# Changing a nanobody's interface with a phosphopantetheine-binding protein

The surface covered by this nanobody was a patch of helices and loops on a phosphopantetheine-binding protein from Actinomycetes, where exposed hydrophobic side chains lay among polar and acidic ones. All structures and binding outcomes described here were predicted by computer, not measured.

Target sequence: MCSGNSTPAAELRRSRRTLLKTERTVMISDSVRAIWCRELQRDDISIDEDFFALGGQSVIMVRIQGAFMEELGVEVPMDQLFLNPTVASISAYIESLGAVTQ

Starting nanobody: QVQLVESGGGPVEAGGSLRLSCAASGRTSDILATAWFRQAPGKEREFLSVLLWGREAYSIADSVKGRFTMSRDPAKITVYLQMNGLKPEDTAVYYCAALYLSDGFFFELPDSYGDWGQGTQVTVSS

This is the structural model for those sequences.
């Protein structure tokens, strides 16, 4: 579930999970999925779907890289985006970076 | 240090199908991904598809989506390009290329690739 407006947006804003989503207390994979859905122009992406099978291109990968920096504060190298081509795998990579800062 | 050999090209009538193979030999353990490109006479090399080794999914160019598919042999260092619904404009030399880790690469660009096959000619007659 990864629409650009988080389906359903009203439910997410009212739920306890939605209230916790404003900071890093929300699962990184939810934020990554939202970014992927937006940049790949998809309504729904499962965490195991492959970026390349979803129609991903290098320019979209650059946009995702930029979104990770702007929205998550994380600098993710292009080779890591290529090597970790699912929401699940790139989220795990990002979490590994955060483990150093915990 | 990797040798890539394309095969399966040849003449084919419009609407027909071909399956290209790319066999890799040498230090294949360093290959990150294998891609297909083509070059029509007088044109630049055109990206077609790329497959990350160890995965079944691949990226494919919009110009051939729905007609061309890419796959790999799980038992060998070999990738395939299945080409269906061939048109005269698909006439080109088809190349496979090996991608290694490098800074700043774009997988649609030929300059990102470290090793290339010799190419196989596909000629589609009307």
């Amino acid at each position: 579930m990864c629409s650009g407006n988080s389906t359903p947006a009203a439910e997410l804003r009212r739920s306890r999970r939605t209230l916790l989503k404003t900071e890093r207390t929300v699962m990184i994979s939810d934020s990554v999925r939202a970014i992927w859905c937006r940049e790949l122009q998809r309504d729904d992406i499962s965490i195991d779907e492959d970026f390349f099978a979803l129609g991903g291109q290098s320019v979209i990968m650059v946009r995702i890289q930029g979104a990770f920096m702007e929205e998550l504060g994380v600098e993710v190298p292009m080779d890591q985006l290529f090597l970790n081509p699912t929401v699940a795998s790139i989220s795990a990579y990002i979490e590994s970076l955060g483990a150093v800062t915990q | 240090q990797v040798q890539l050999v394309e095969s399966g090209g040849g003449p084919v009538e419009a609407g027909g199908s071909l399956r290209l193979s790319c066999a890799a030999s040498g230090r294949t353990s360093d290959i990150l991904a294998t891609a297909w490109f083509r070059q029509a006479p007088g044109k630049e090399r055109e990206f077609l598809s790329v497959l990350l080794w160890g995965r079944e999914a691949y990226s494919i160019a919009d110009s051939v989506k729905g007609r061309f598919t890419m796959s790999r042999d799980p038992a060998k260092i070999t990738v395939y390009l299945q080409m269906n619904g061939l048109k005269p404009e698909d006439t080109a030399v088809y190349y496979c290329a090996a991608l290694y880790l490098s800074d700043g690469f774009f997988f649609e660009l030929p300059d990102s690739y470290g090793d290339w096959g010799q190419g196989t000619q596909v000629t589609v007659s009307s």

Residues are numbered sequentially along each chain, not by an antibody scheme, and belong to the nanobody unless assigned to the target. Each variant was made from, and compared with, the best design so far, called the baseline.

1. Y58I/L99Q/F105L changed Y58 in CDR2, which grazed target F52 and A53, and two CDR3 residues that rested on target F82. The variant ranked far worse and could not be placed reliably on the target. Reduced hydrophobic cover of target F82 was a plausible cause, though no change was tested alone.

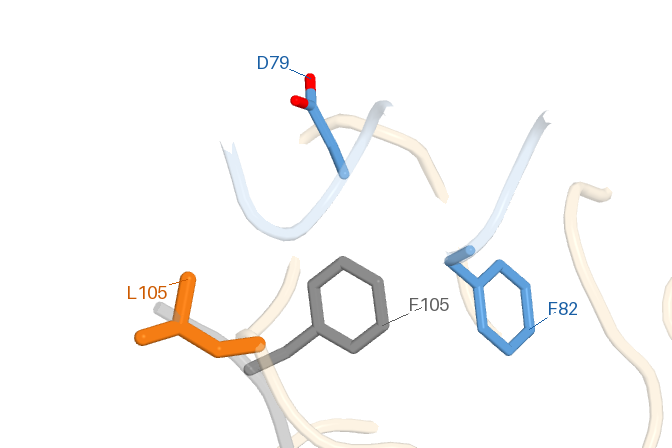
F105L on the baseline pose, with the old side chain gray, the new one orange and target D79 and F82 blue. Each close-up shows one of several predicted models, with close polar atoms joined by dashes; the text follows the consensus of the predictions, so the two can differ.

2. Y58R/L99Y/F107N revisited Y58 and L99 and added F107 in CDR3, which contacted target F52, Q57, S58 and F82 and hydrogen-bonded through its backbone to that serine. This was a much poorer predicted binder, with no dependable pose. A small polar asparagine probably could not replace the ring's broad packing, but the other changes may have contributed.

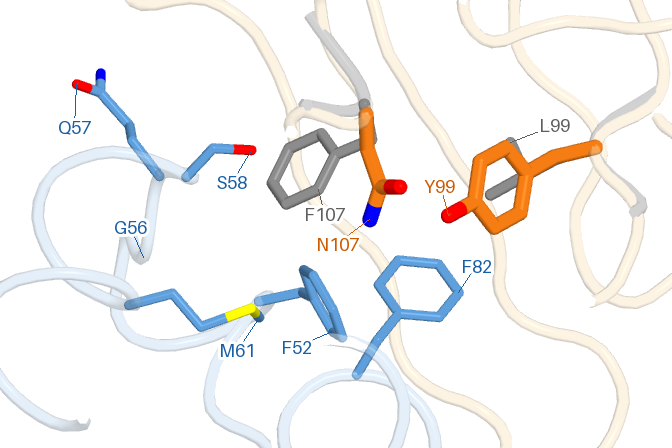
F107N/L99Y on the baseline pose, with target F52, G56, Q57, S58, M61 and F82.

3. F106Q replaced a CDR3 ring lying against target S58, V59 and V62. The change was predicted to be deleterious, and the binding geometry became uncertain. In this arrangement, the two target valines likely suited phenylalanine better than a polar amide.

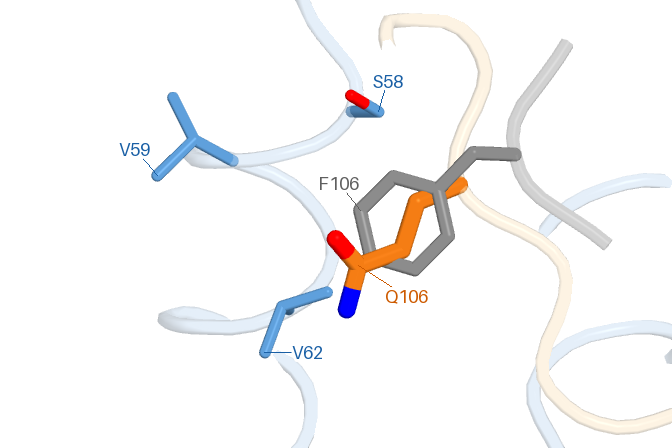
F106Q beside target S58, V59 and V62.

4. A33L/F107H enlarged a CDR1 alanine touching target F82 and exchanged the ring that met target F52, Q57, S58 and F82. It ranked worse, without a trustworthy pose. Leucine may have crowded the site, or the more polar histidine may have matched the target's aromatic rings less well.

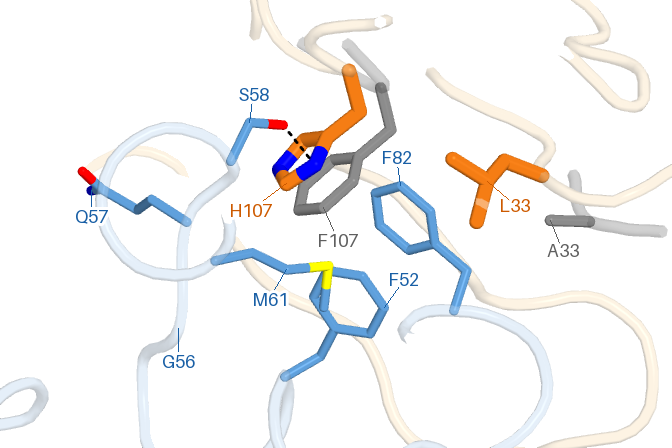
F107H/A33L with target F52, G56, Q57, S58, M61 and F82.

5. L52H/L99F/F106H altered L52 in CDR2, which lay on target F82 and P85, along with L99 on target F82 and F106 by the target valines. Predicted binding was far poorer, and no clear placement emerged. Trading two hydrophobic contacts for histidines could explain this, as could extra bulk at position 99.

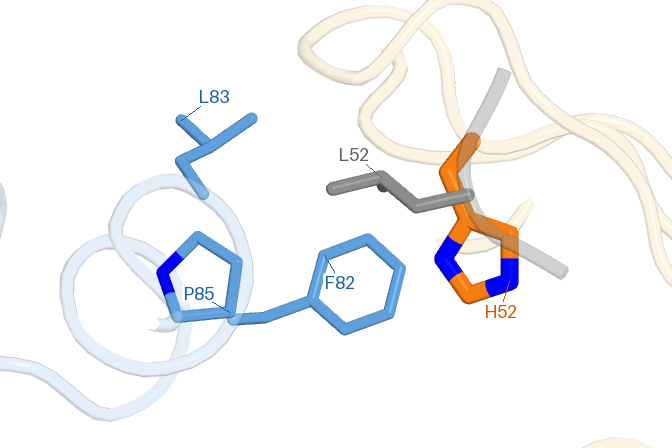
L52H near target F82, L83 and P85.

6. Y58Q/F105D/F107N put polar residues in place of three aromatics: Y58 at the rim, F105 on target F82, and F107 spanning target F52 and F82. The combination was predicted to be strongly deleterious and left the pose unresolved. It probably sacrificed packing while bringing a negative charge near target D79.

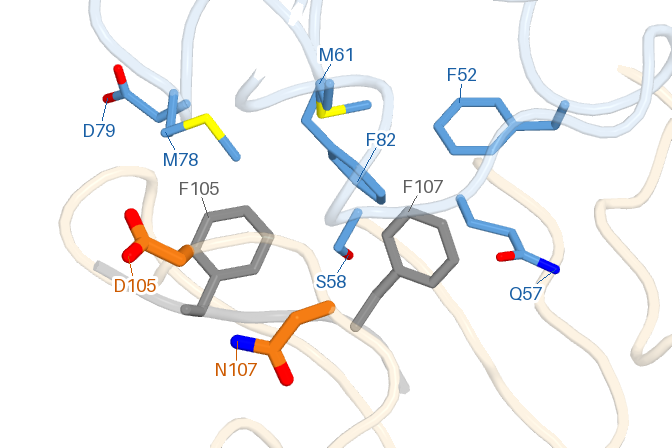
F107N/F105D on the baseline pose, with target F52, Q57, S58, M61, M78, D79 and F82.

7. W53K changed a CDR2 tryptophan that had no consistent contact with the target. The variant ranked better and became the baseline. Lysine made no consistent contact either, and S59 lost its hydrogen bond to the backbone of target G56, so the contacts did not explain the gain.

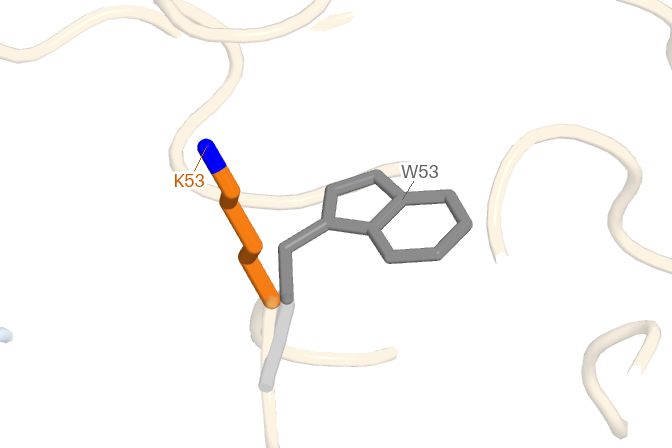
W53K, with no target residue close enough to be drawn.

8. F106N placed a short amide where the ring now touched target S58 and V62. It produced a far poorer predicted binder whose position on the target was uncertain. As with glutamine earlier, lost nonpolar contact seemed the likely cost in this background.

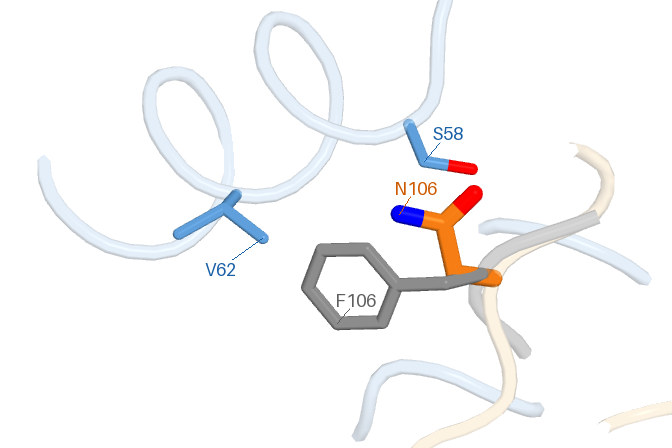
F106N on the baseline pose, with target S58 and V62.

9. L32Y/L52R replaced a CDR1 leucine touching target L83 and the CDR2 leucine on target F82 and P85. The pair was predicted to be beneficial and joined W53K in the baseline. Y32 lay against target F82 and L83 and hydrogen-bonded to the backbone of the former, while R52 formed a salt bridge with target D50 and leaned on target F52. The pose shifted: L101 gained target F82 and L83, while A33, A57 and S59 lost their contacts with target F82, D50 and F52, respectively. Both new residues combined packing with a polar bond, which probably suited this mixed surface, though their separate contributions were unknown.

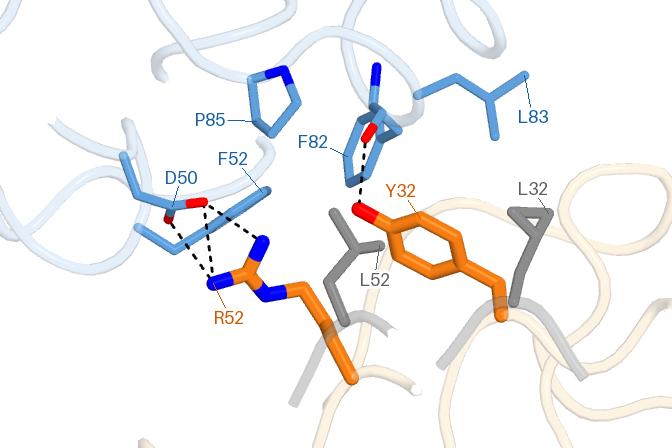
L52R/L32Y with target D50, F52, F82, L83 and P85.

10. Y32R/F105L removed the new tyrosine from target F82 and L83 and shrank F105, which now contacted target M78, D79 and F82 and made a backbone hydrogen bond to target S58. The variant ranked far worse and had no reliable pose. Losing either aromatic ring beside target F82 could have been responsible.

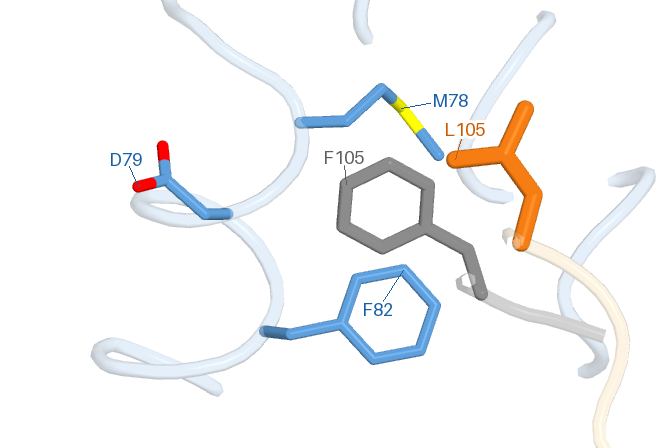
F105L on the baseline pose, with target M78, D79 and F82.

11. R52Y/L101R/F105N changed the arginine paired with target D50, the CDR3 leucine on target D79, F82 and L83, and the ring on target M78, D79 and F82. This was a much poorer predicted binder, and its contacts could not be assigned. Giving up a salt bridge and two hydrophobic side chains together was presumably too costly.

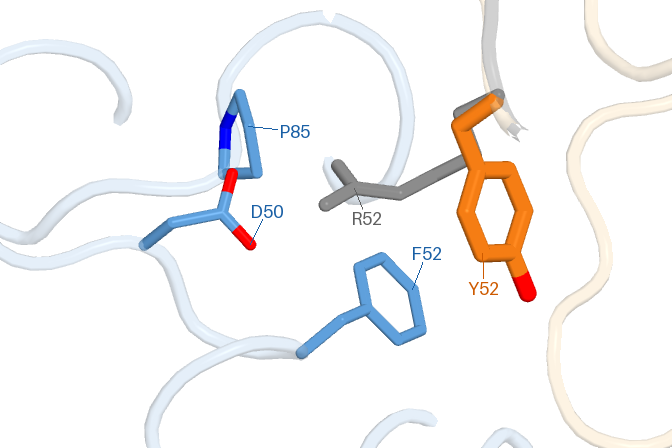
R52Y on the baseline pose, with target D50, F52 and P85.

12. F106Q was tried again, now that F106 touched only target S58. It was predicted to be strongly deleterious, with no well-defined pose. The ring apparently mattered more here than its limited contact suggested.

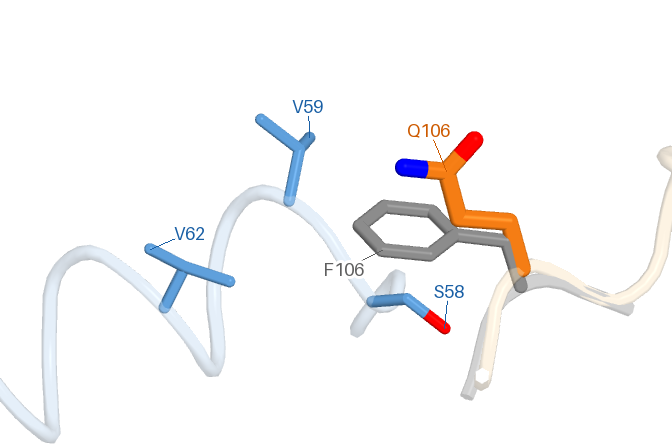
F106Q on the baseline pose, with target S58, V59 and V62.

13. G104L added a side chain at a CDR3 glycine that had no lasting target contact. It ranked far worse. L104 reached target D79 and F82 in a shifted pose, and S59, F106 and F107 regained earlier contacts. However, L101 lost those same two target residues, and a salt bridge that R55 had by then formed with target D50 broke. The added leucine seemed to displace interactions worth more than those it brought.

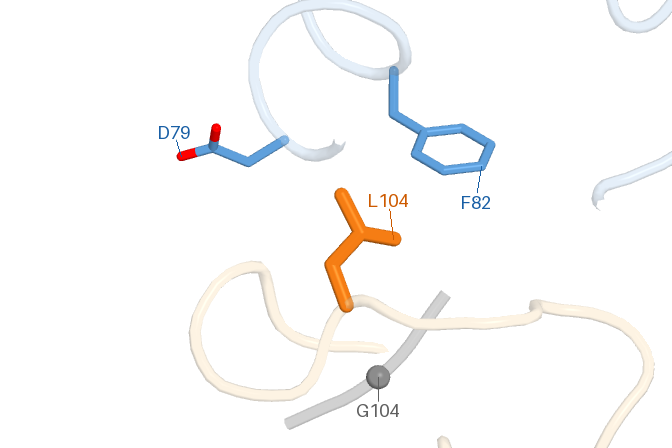
G104L beside target D79 and F82.

14. F107L put a smaller hydrophobic residue in place of the ring contacting target F52 and F82. Predicted binding was much poorer, and the nanobody could not be positioned with confidence. With the surrounding residues unchanged, leucine may have filled the space inadequately.

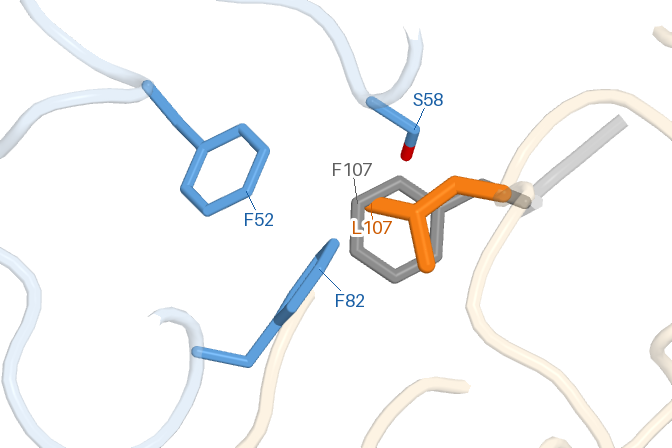
F107L with target F52, S58 and F82.

15. Y58A/F106Q/F107L trimmed Y58, which now had no consistent target contact, and replaced both F106 on target S58 and F107 on target F52 and F82. The variant was a better predicted binder and became the baseline. In a shifted pose, Q106 touched and hydrogen-bonded to target Q57, while L107 retained both target rings. Y32 gained target D79, R52 gained target F82, and K53 reached target L83. In exchange, Y32 lost its hydrogen bond, L101 left target L83, and F105 left target M78. Since F106Q and F107L had each ranked far worse alone on the same baseline, their effects depended on context. Together the smaller side chains may have allowed a different fit, although the role of Y58A was not isolated.

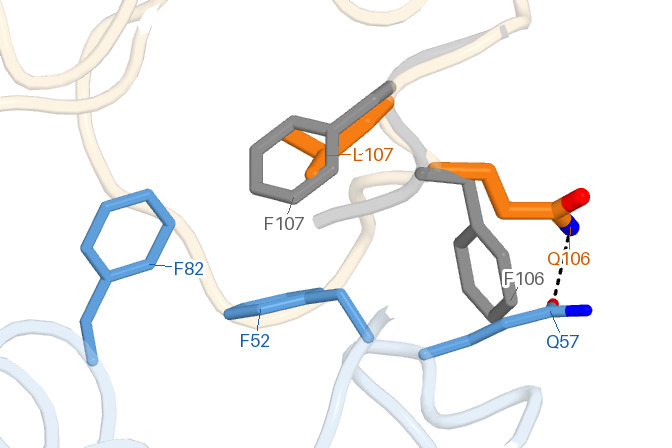
F107L/F106Q with target F52, Q57 and F82, the earlier binder overlaid on the variant's pose.

16. L101A shortened the CDR3 leucine resting on target D79 and F82. The change was predicted to be strongly deleterious and gave no dependable pose. Alanine was probably too small to maintain the packing against target F82.

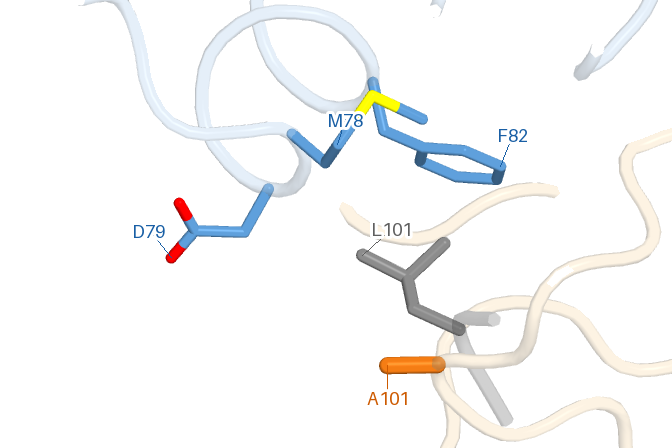
L101A on the baseline pose, with target M78, D79 and F82.

The best design was variant 15, carrying L32Y/L52R/W53K/Y58A/F106Q/F107L. It ranked far better than the starting nanobody, and its interface was predicted with moderate confidence.

Final nanobody: QVQLVESGGGPVEAGGSLRLSCAASGRTSDIYATAWFRQAPGKEREFLSVLRKGREAASIADSVKGRFTMSRDPAKITVYLQMNGLKPEDTAVYYCAALYLSDGFQLELPDSYGDWGQGTQVTVSS

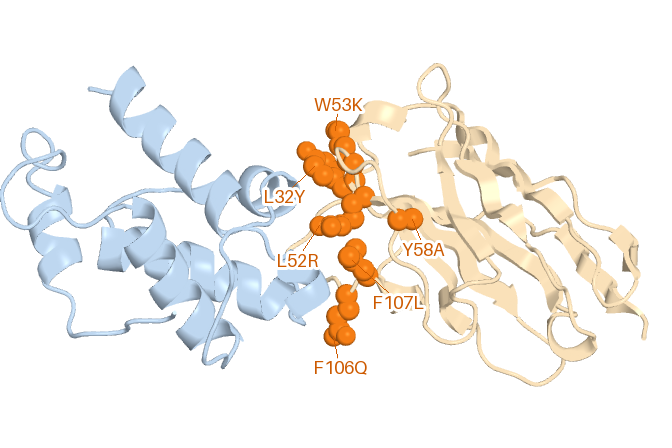
The final complex, with the target pale blue, the nanobody pale orange and side chains that differ from the start as orange spheres.

Overall, the predictions favored a binder that surrounded target F82 and F52 with substantial side chains and supplied polar partners nearby. Packing came from an aromatic at position 32, leucines at 101 and 107, and F105, which met target F52, S58, M61 and F82 and hydrogen-bonded through its backbone to that serine. Every variant that changed F105 ranked far worse, though none changed it alone. Positive side chains, R52 and R55, paired with target D50, and K53 rested on target L83.

Positions 106 and 107 favored phenylalanines when changed singly, and glutamine and leucine were preferred only together, alongside Y58A. The predictions disfavored shrinking L101 to alanine, adding bulk at G104, and combinations that put small polar residues at 105 or 107 against the target's aromatic patch.